The surface our binder covers is mostly helical, with short loops in between, and it sets charged side chains right beside hydrophobic ones. It belongs to a DNA-binding XRE family transcriptional regulator from Gluconacetobacter, and the binder is an antibody Fv. All the structures and binding effects here are predicted by computation, not measured in a laboratory.

Here is the target, possibly one domain of the full protein: MFNRIGLFRAERGLTRKALADLVDVNPQTIGFLERGDYKPSLELALKIAQVFDVPVEIIFSLEPFETISTMLQGKTGT

And here is our starting design: VH: QVQLQESGAEVMKPGASVKISCKATGYTFSRHFMEWMKQRPGGGLEYIGEILPRFNKAYYNEKFKGKATFTADTSSNTAYMQLSSLTSEDSAVYYCARSSLFIDYWGQGTTLTVSS VL: DIELTQSPATLSVTPGDSVSLSCRASQSISESLHWYQQKSHEPPRLLIKYASALESGIPSRFSGSGSGTDFTLSINSVETEDFGMYFCGQSFQLPRTFGGGTKLEIK

Binder residues carry H: for the heavy chain or L: for the light chain, and target residues have no prefix. Numbering runs sequentially along each chain, not by an antibody scheme. Each candidate is made from, and compared with, the parent sequence, meaning the best design so far.

At the start, the heavy chain surrounds the target's R12 and reaches across to L22, Q50 and D53. The light chain meets E11 and lies along the helix running from I68 to Q73.

We begin in CDR-L1. L:S32L, when placed in the parent sequence, shifts predicted binding very unfavorably. The serine hydrogen-bonds to E11, whereas the leucine variant cannot be placed reliably on the target. Leucine is bulkier and has no hydroxyl, so it is plausibly a poor neighbor for that carboxylate. We keep the serine.

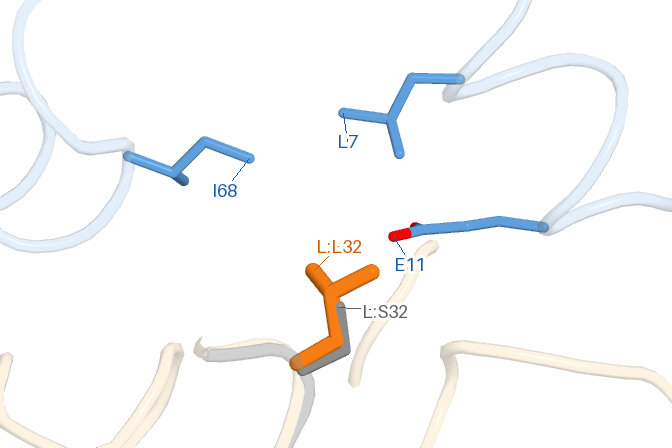
L:S32L, laid onto the earlier design's pose, with the old side chain gray, the new one orange, and target residues L7, E11 and I68 blue. Throughout, dashed lines are the polar contacts of just the one model drawn; some don't hold up in repeat predictions, and the text doesn't count them.

With L:Y50M, in CDR-L2, the binder likely ranks far below the parent sequence. This tyrosine hydrogen-bonds to E11 while resting against I68, S69 and L72. Methionine is hydrophobic but offers neither the flat ring nor the hydroxyl, which may be why no dependable complex emerges.

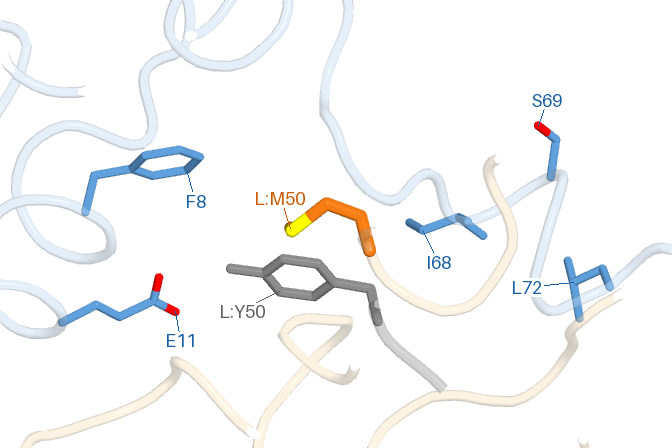
L:Y50M beside target residues F8, E11, I68, S69 and L72.

The H:H32K variant's predicted affinity rises above that of the parent sequence. In CDR-H1, the histidine touches D53 and hydrogen-bonds to it; lysine forms a salt bridge instead, and its full positive charge probably suits the aspartate better. Nearby, H:F33 gains contact with F52, H:R54 with Q50 and H:F55 with V51, although L:S32 and L:Y50 lose their hydrogen bonds to E11. We carry H:K32 forward.

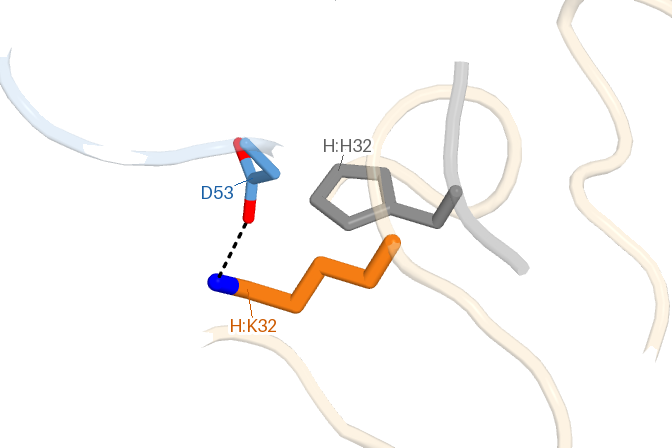
H:H32K beside the target's D53.

Consider H:R54N/L:Y50F, which is expected to worsen binding greatly. In CDR-H2, the arginine lies against Q50, while the shorter asparagine finds no lasting partner. On the light chain, phenylalanine keeps I68 and L72 but lets go of S69. The contacts just gained with F52 and V51 also vanish, though others return at L22, E11 and S69. We cannot divide the loss between the changes, and neither is kept.

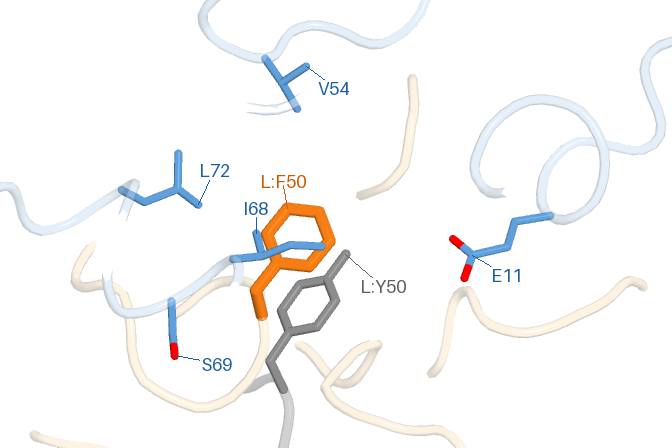
L:Y50F among target residues E11, V54, I68, S69 and L72.

Now, when it comes to H:L101Q, modelled binding gets much worse. This CDR-H3 leucine sits against F8 and V54, and with glutamine the binder's position becomes uncertain. A likely reason is that a polar amide gives up water here and gets little back from hydrophobic neighbors.

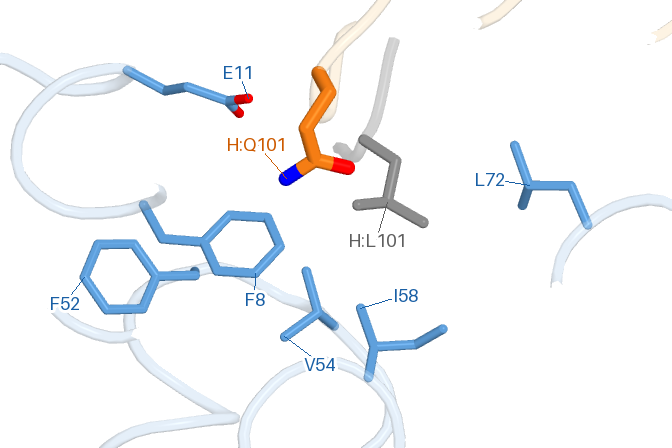
H:L101Q, laid onto the earlier design's pose, with target residues F8, E11, F52, V54, I58 and L72.

Placed in the parent sequence, L:L94M shifts predicted binding favorably. The CDR-L3 leucine touches R12 and G13. Methionine keeps both and adds E11, its backbone hydrogen-bonds to the backbone of A10, and H:Y59 comes to rest on G13. Since the new bond belongs to the main chain, the flexible, unbranched side chain may help indirectly, by letting the loop settle closer. L:M94 joins H:K32 in the parent sequence.

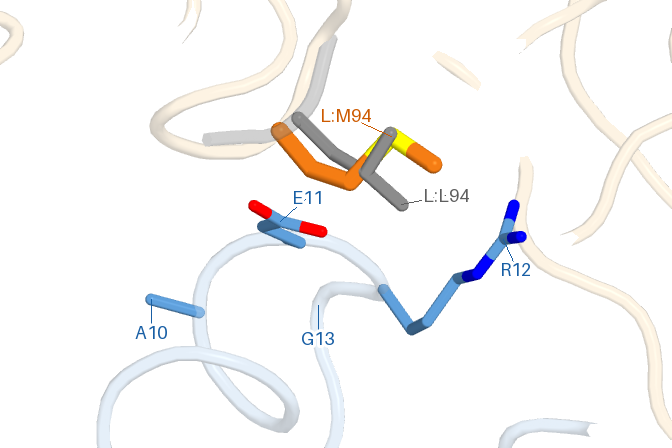
L:L94M along target residues A10, E11, R12 and G13.

With H:K57I, the binder likely ranks alongside the parent sequence. The CDR-H2 lysine only grazes L14 and A18. Isoleucine makes a hydrophobic contact with L22, but H:Y59 comes away from G13, so perhaps gain and loss cancel. The lysine stays.

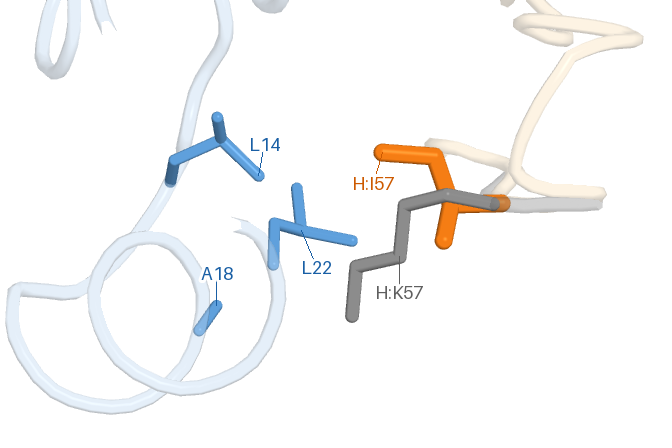
H:K57I near target residues L14, A18 and L22.

The H:K32L variant's computed affinity sinks far below that of the parent sequence. Leucine still touches D53, but the salt bridge is gone, and H:F33 loses F52. Taken together, histidine, lysine and leucine suggest that this aspartate rewards an opposite charge much more than mere contact.

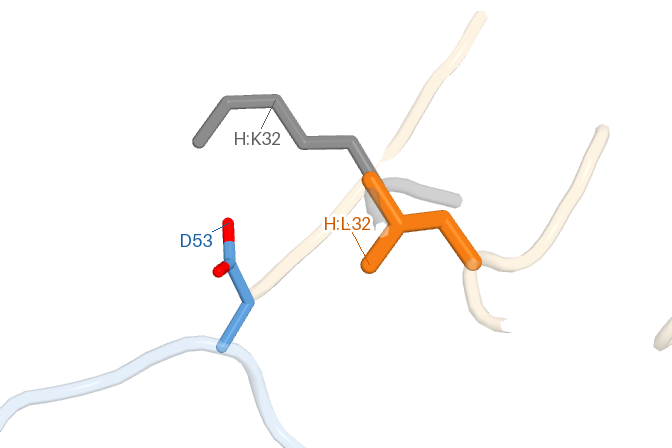
H:K32L next to the target's D53.

Consider next H:L101V/L:A53L, which is predicted to weaken binding sharply. In the parent sequence, H:L101 meets F8 and V54, and L:A53, in CDR-L2, meets S69 and Q73. The variant has no trustworthy bound structure. Valine may be too short for its patch, or leucine too large for the alanine's place, and this candidate cannot tell us which.

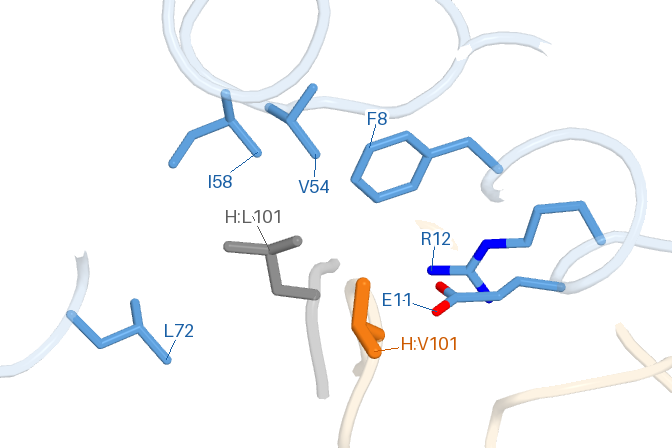
H:L101V, laid onto the earlier design's pose, with target residues F8, E11, R12, V54, I58 and L72.

When it comes to L:Y50D/L:S52T, predicted binding gets far worse. In the current parent sequence, L:Y50 again hydrogen-bonds to E11 while covering I68, S69 and L72, and L:S52 makes a backbone hydrogen bond to Q73. The variant gives no reliable contacts to compare. Aspartate removes the ring and could repel E11, but the threonine may contribute too.

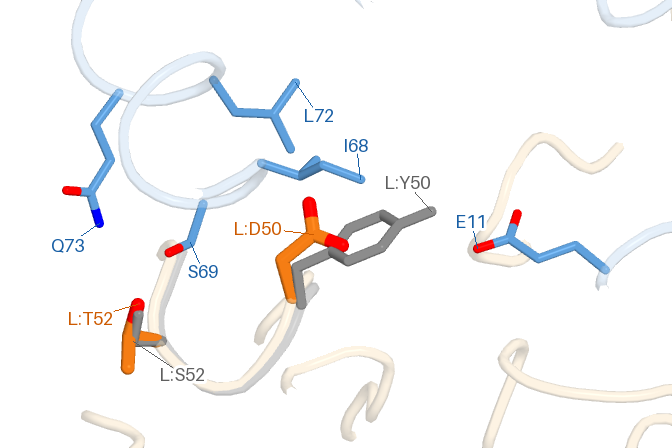
L:Y50D/L:S52T, laid onto the earlier design's pose, with target residues E11, I68, S69, L72 and Q73.

L:Y50K, when placed in the parent sequence, shifts modelled binding very unfavorably. You might imagine lysine pairing with E11 where the tyrosine hydrogen-bonds, yet no convincing complex forms. A complementary charge apparently cannot stand in for a ring spread over I68, S69 and L72.

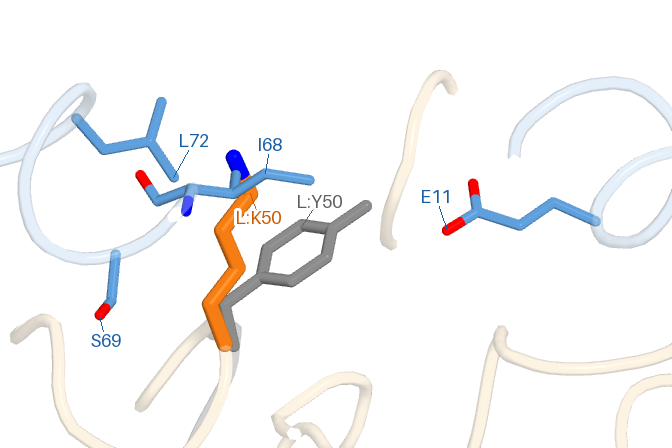
L:Y50K, laid onto the earlier design's pose, with target residues E11, I68, S69 and L72.

With H:R31P, the binder is expected to rank far below the parent sequence. This CDR-H1 arginine, which starts out against Q50, by now forms its own salt bridge with D53. Proline has no consistent contact with the target, and the binder also loses packing at F52 and G13 and the backbone bond to A10. Losing the charge and restricting the loop may together alter how the whole Fv sits.

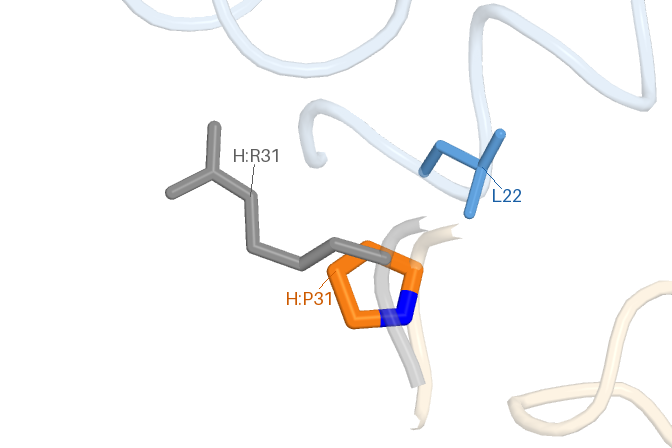
H:R31P, with the old binder laid onto the new pose and the target's L22 drawn.

The H:F55I/L:E31W variant's predicted affinity falls a long way below that of the parent sequence. In CDR-H2, phenylalanine spans L22 and V51, while isoleucine reaches only L22. In CDR-L1, glutamate rests on T67 and hydrogen-bonds to the backbone of I68 and S69 and to the S69 side chain. A carboxylate suits the exposed amides at the start of a helix; tryptophan merely brushes T67. H:K32 gains packing against D53, but contacts at F52, G13 and A10 are lost. Either change could account for the drop.

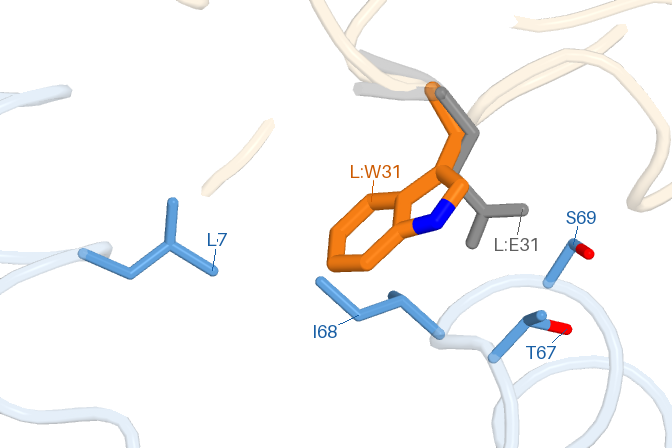
L:E31W near target residues L7, T67, I68 and S69.

Consider H:R54L, which is predicted to worsen binding greatly. The arginine now both touches Q50 and hydrogen-bonds to it, while leucine has no stable hold on the target. L:S32 regains its bond to E11, but the same contacts at F52, G13 and A10 slip away. It seems that CDR-H2 benefits from a polar attachment near Q50.

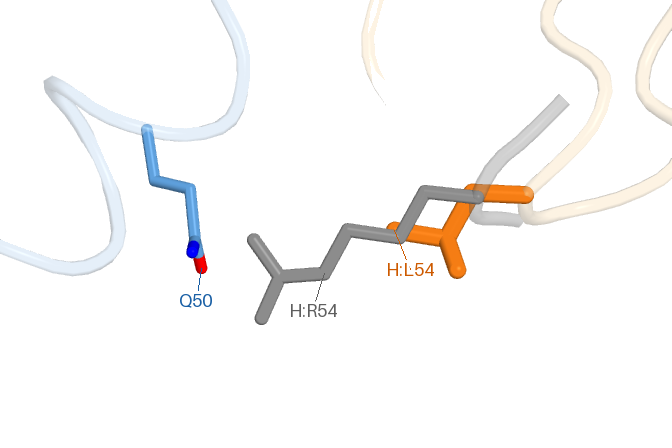
H:R54L beside the target's Q50.

Now, when it comes to L:S52N, computed binding stays about where it is. The serine's backbone hydrogen bond to Q73 gives way to hydrogen bonds from asparagine to S69 and Q73. An added polar contact need not pay, perhaps because it only replaces a bond to water. We stay with serine.

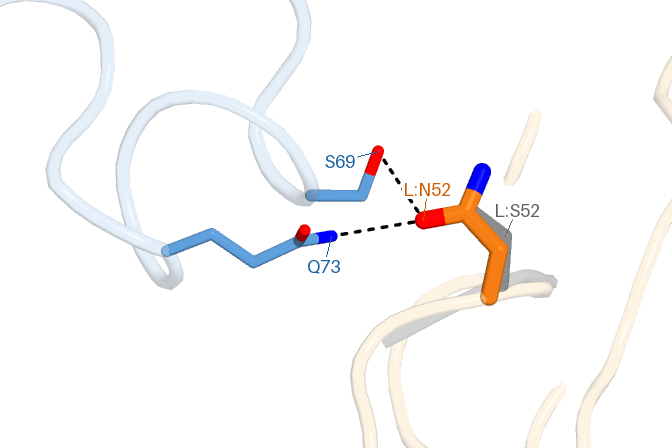
L:S52N with target residues S69 and Q73.

Putting H:R31E into the parent sequence shifts predicted binding unfavorably. The salt bridge to D53 becomes a glancing contact, as we would expect when like charges meet. The penalty is smaller than with proline, possibly because the rest of the interface holds.

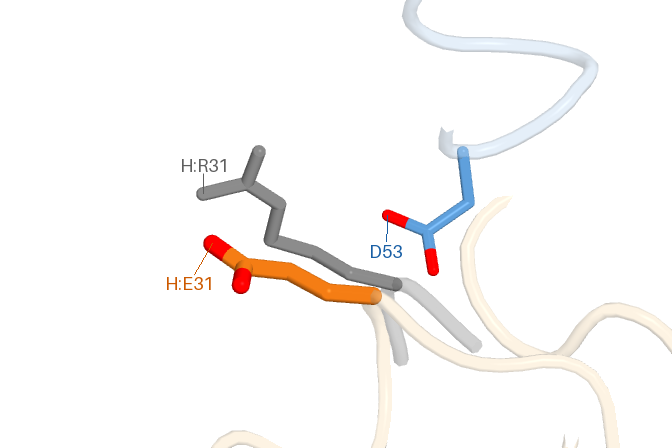
H:R31E near the target's D53.

With L:Y50N, the binder likely ranks far below the parent sequence. Asparagine can form hydrogen bonds, but it is probably too small to cover I68, S69 and L72 while reaching E11 as tyrosine does. As with methionine and lysine here, the prediction settles on no reliable arrangement.

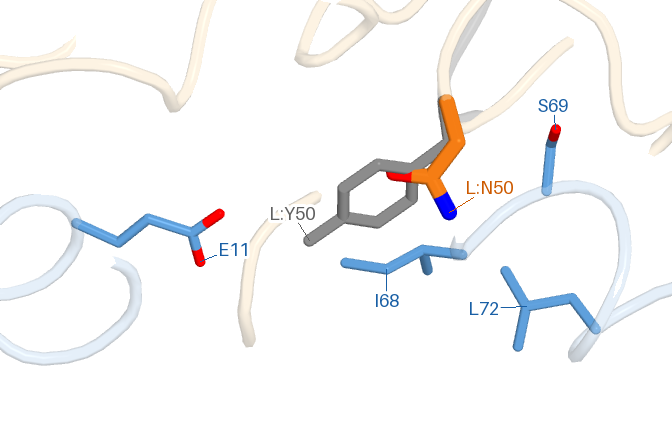
L:Y50N, laid onto the earlier design's pose, with target residues E11, I68, S69 and L72.

The H:L52K/H:R54L variant's predicted affinity rises above that of the parent sequence. In CDR-H2, H:L52 hardly reaches V51, whereas lysine hydrogen-bonds to the backbone of Q50 and V51. H:L54 lacks the arginine's hydrogen bond but now lies against Q50. Remember that H:R54L alone is strongly disfavored, so the difference from that candidate is due to H:K52. Its amino group suits backbone carbonyls, and it plausibly supplies the attachment that leaves with the arginine. We do not know how the lysine would fare alone, and both changes are kept.

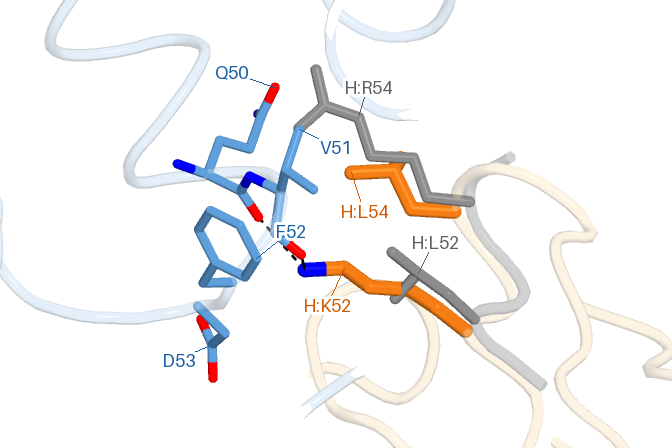
H:L52K/H:R54L with target residues Q50, V51, F52 and D53.

That gives us the best design overall, H:H32K/H:L52K/H:R54L/L:L94M. It is predicted to bind far better than the starting design, and its interface is modelled with confidence.

Here is its sequence: VH: QVQLQESGAEVMKPGASVKISCKATGYTFSRKFMEWMKQRPGGGLEYIGEIKPLFNKAYYNEKFKGKATFTADTSSNTAYMQLSSLTSEDSAVYYCARSSLFIDYWGQGTTLTVSS VL: DIELTQSPATLSVTPGDSVSLSCRASQSISESLHWYQQKSHEPPRLLIKYASALESGIPSRFSGSGSGTDFTLSINSVETEDFGMYFCGQSFQMPRTFGGGTKLEIK

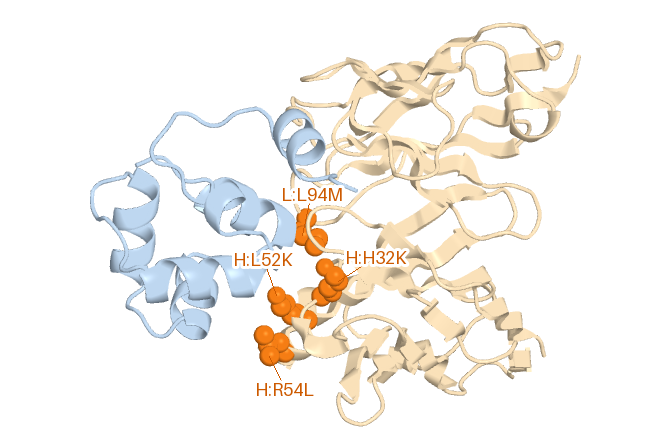
The whole final complex, with the target pale blue, the binder pale orange, and the side chains that differ from the start as orange spheres.

So what does this target want from a binder? Around D53, the predictions favor positive charge, with lysine at H:32 and arginine at H:31. Near Q50 and V51, they favor a long hydrogen-bond donor, either arginine at H:54 or, better, lysine at H:52 paired with leucine at H:54. They favor leucine at H:101 against F8 and V54, methionine at L:94 along A10 to G13, and tyrosine at L:50 between E11 and the helix bearing I68 and L72.

The best model also keeps H:E35 and H:E50 in salt bridges with R12, supported by H:S99 and H:S100, though no candidate tests them. It retains aromatic H:F55 over L22 and V51 and acidic L:E31 at the start of the helix, which are tested only together.

The predictions argue against an acid or proline at H:31, leucine at H:32 or L:32, glutamine at H:101, and giving up the ring at L:50. They also favor judging neighboring positions together, since leucine at H:54 is costly alone, yet belongs to the best design once H:K52 sits beside it.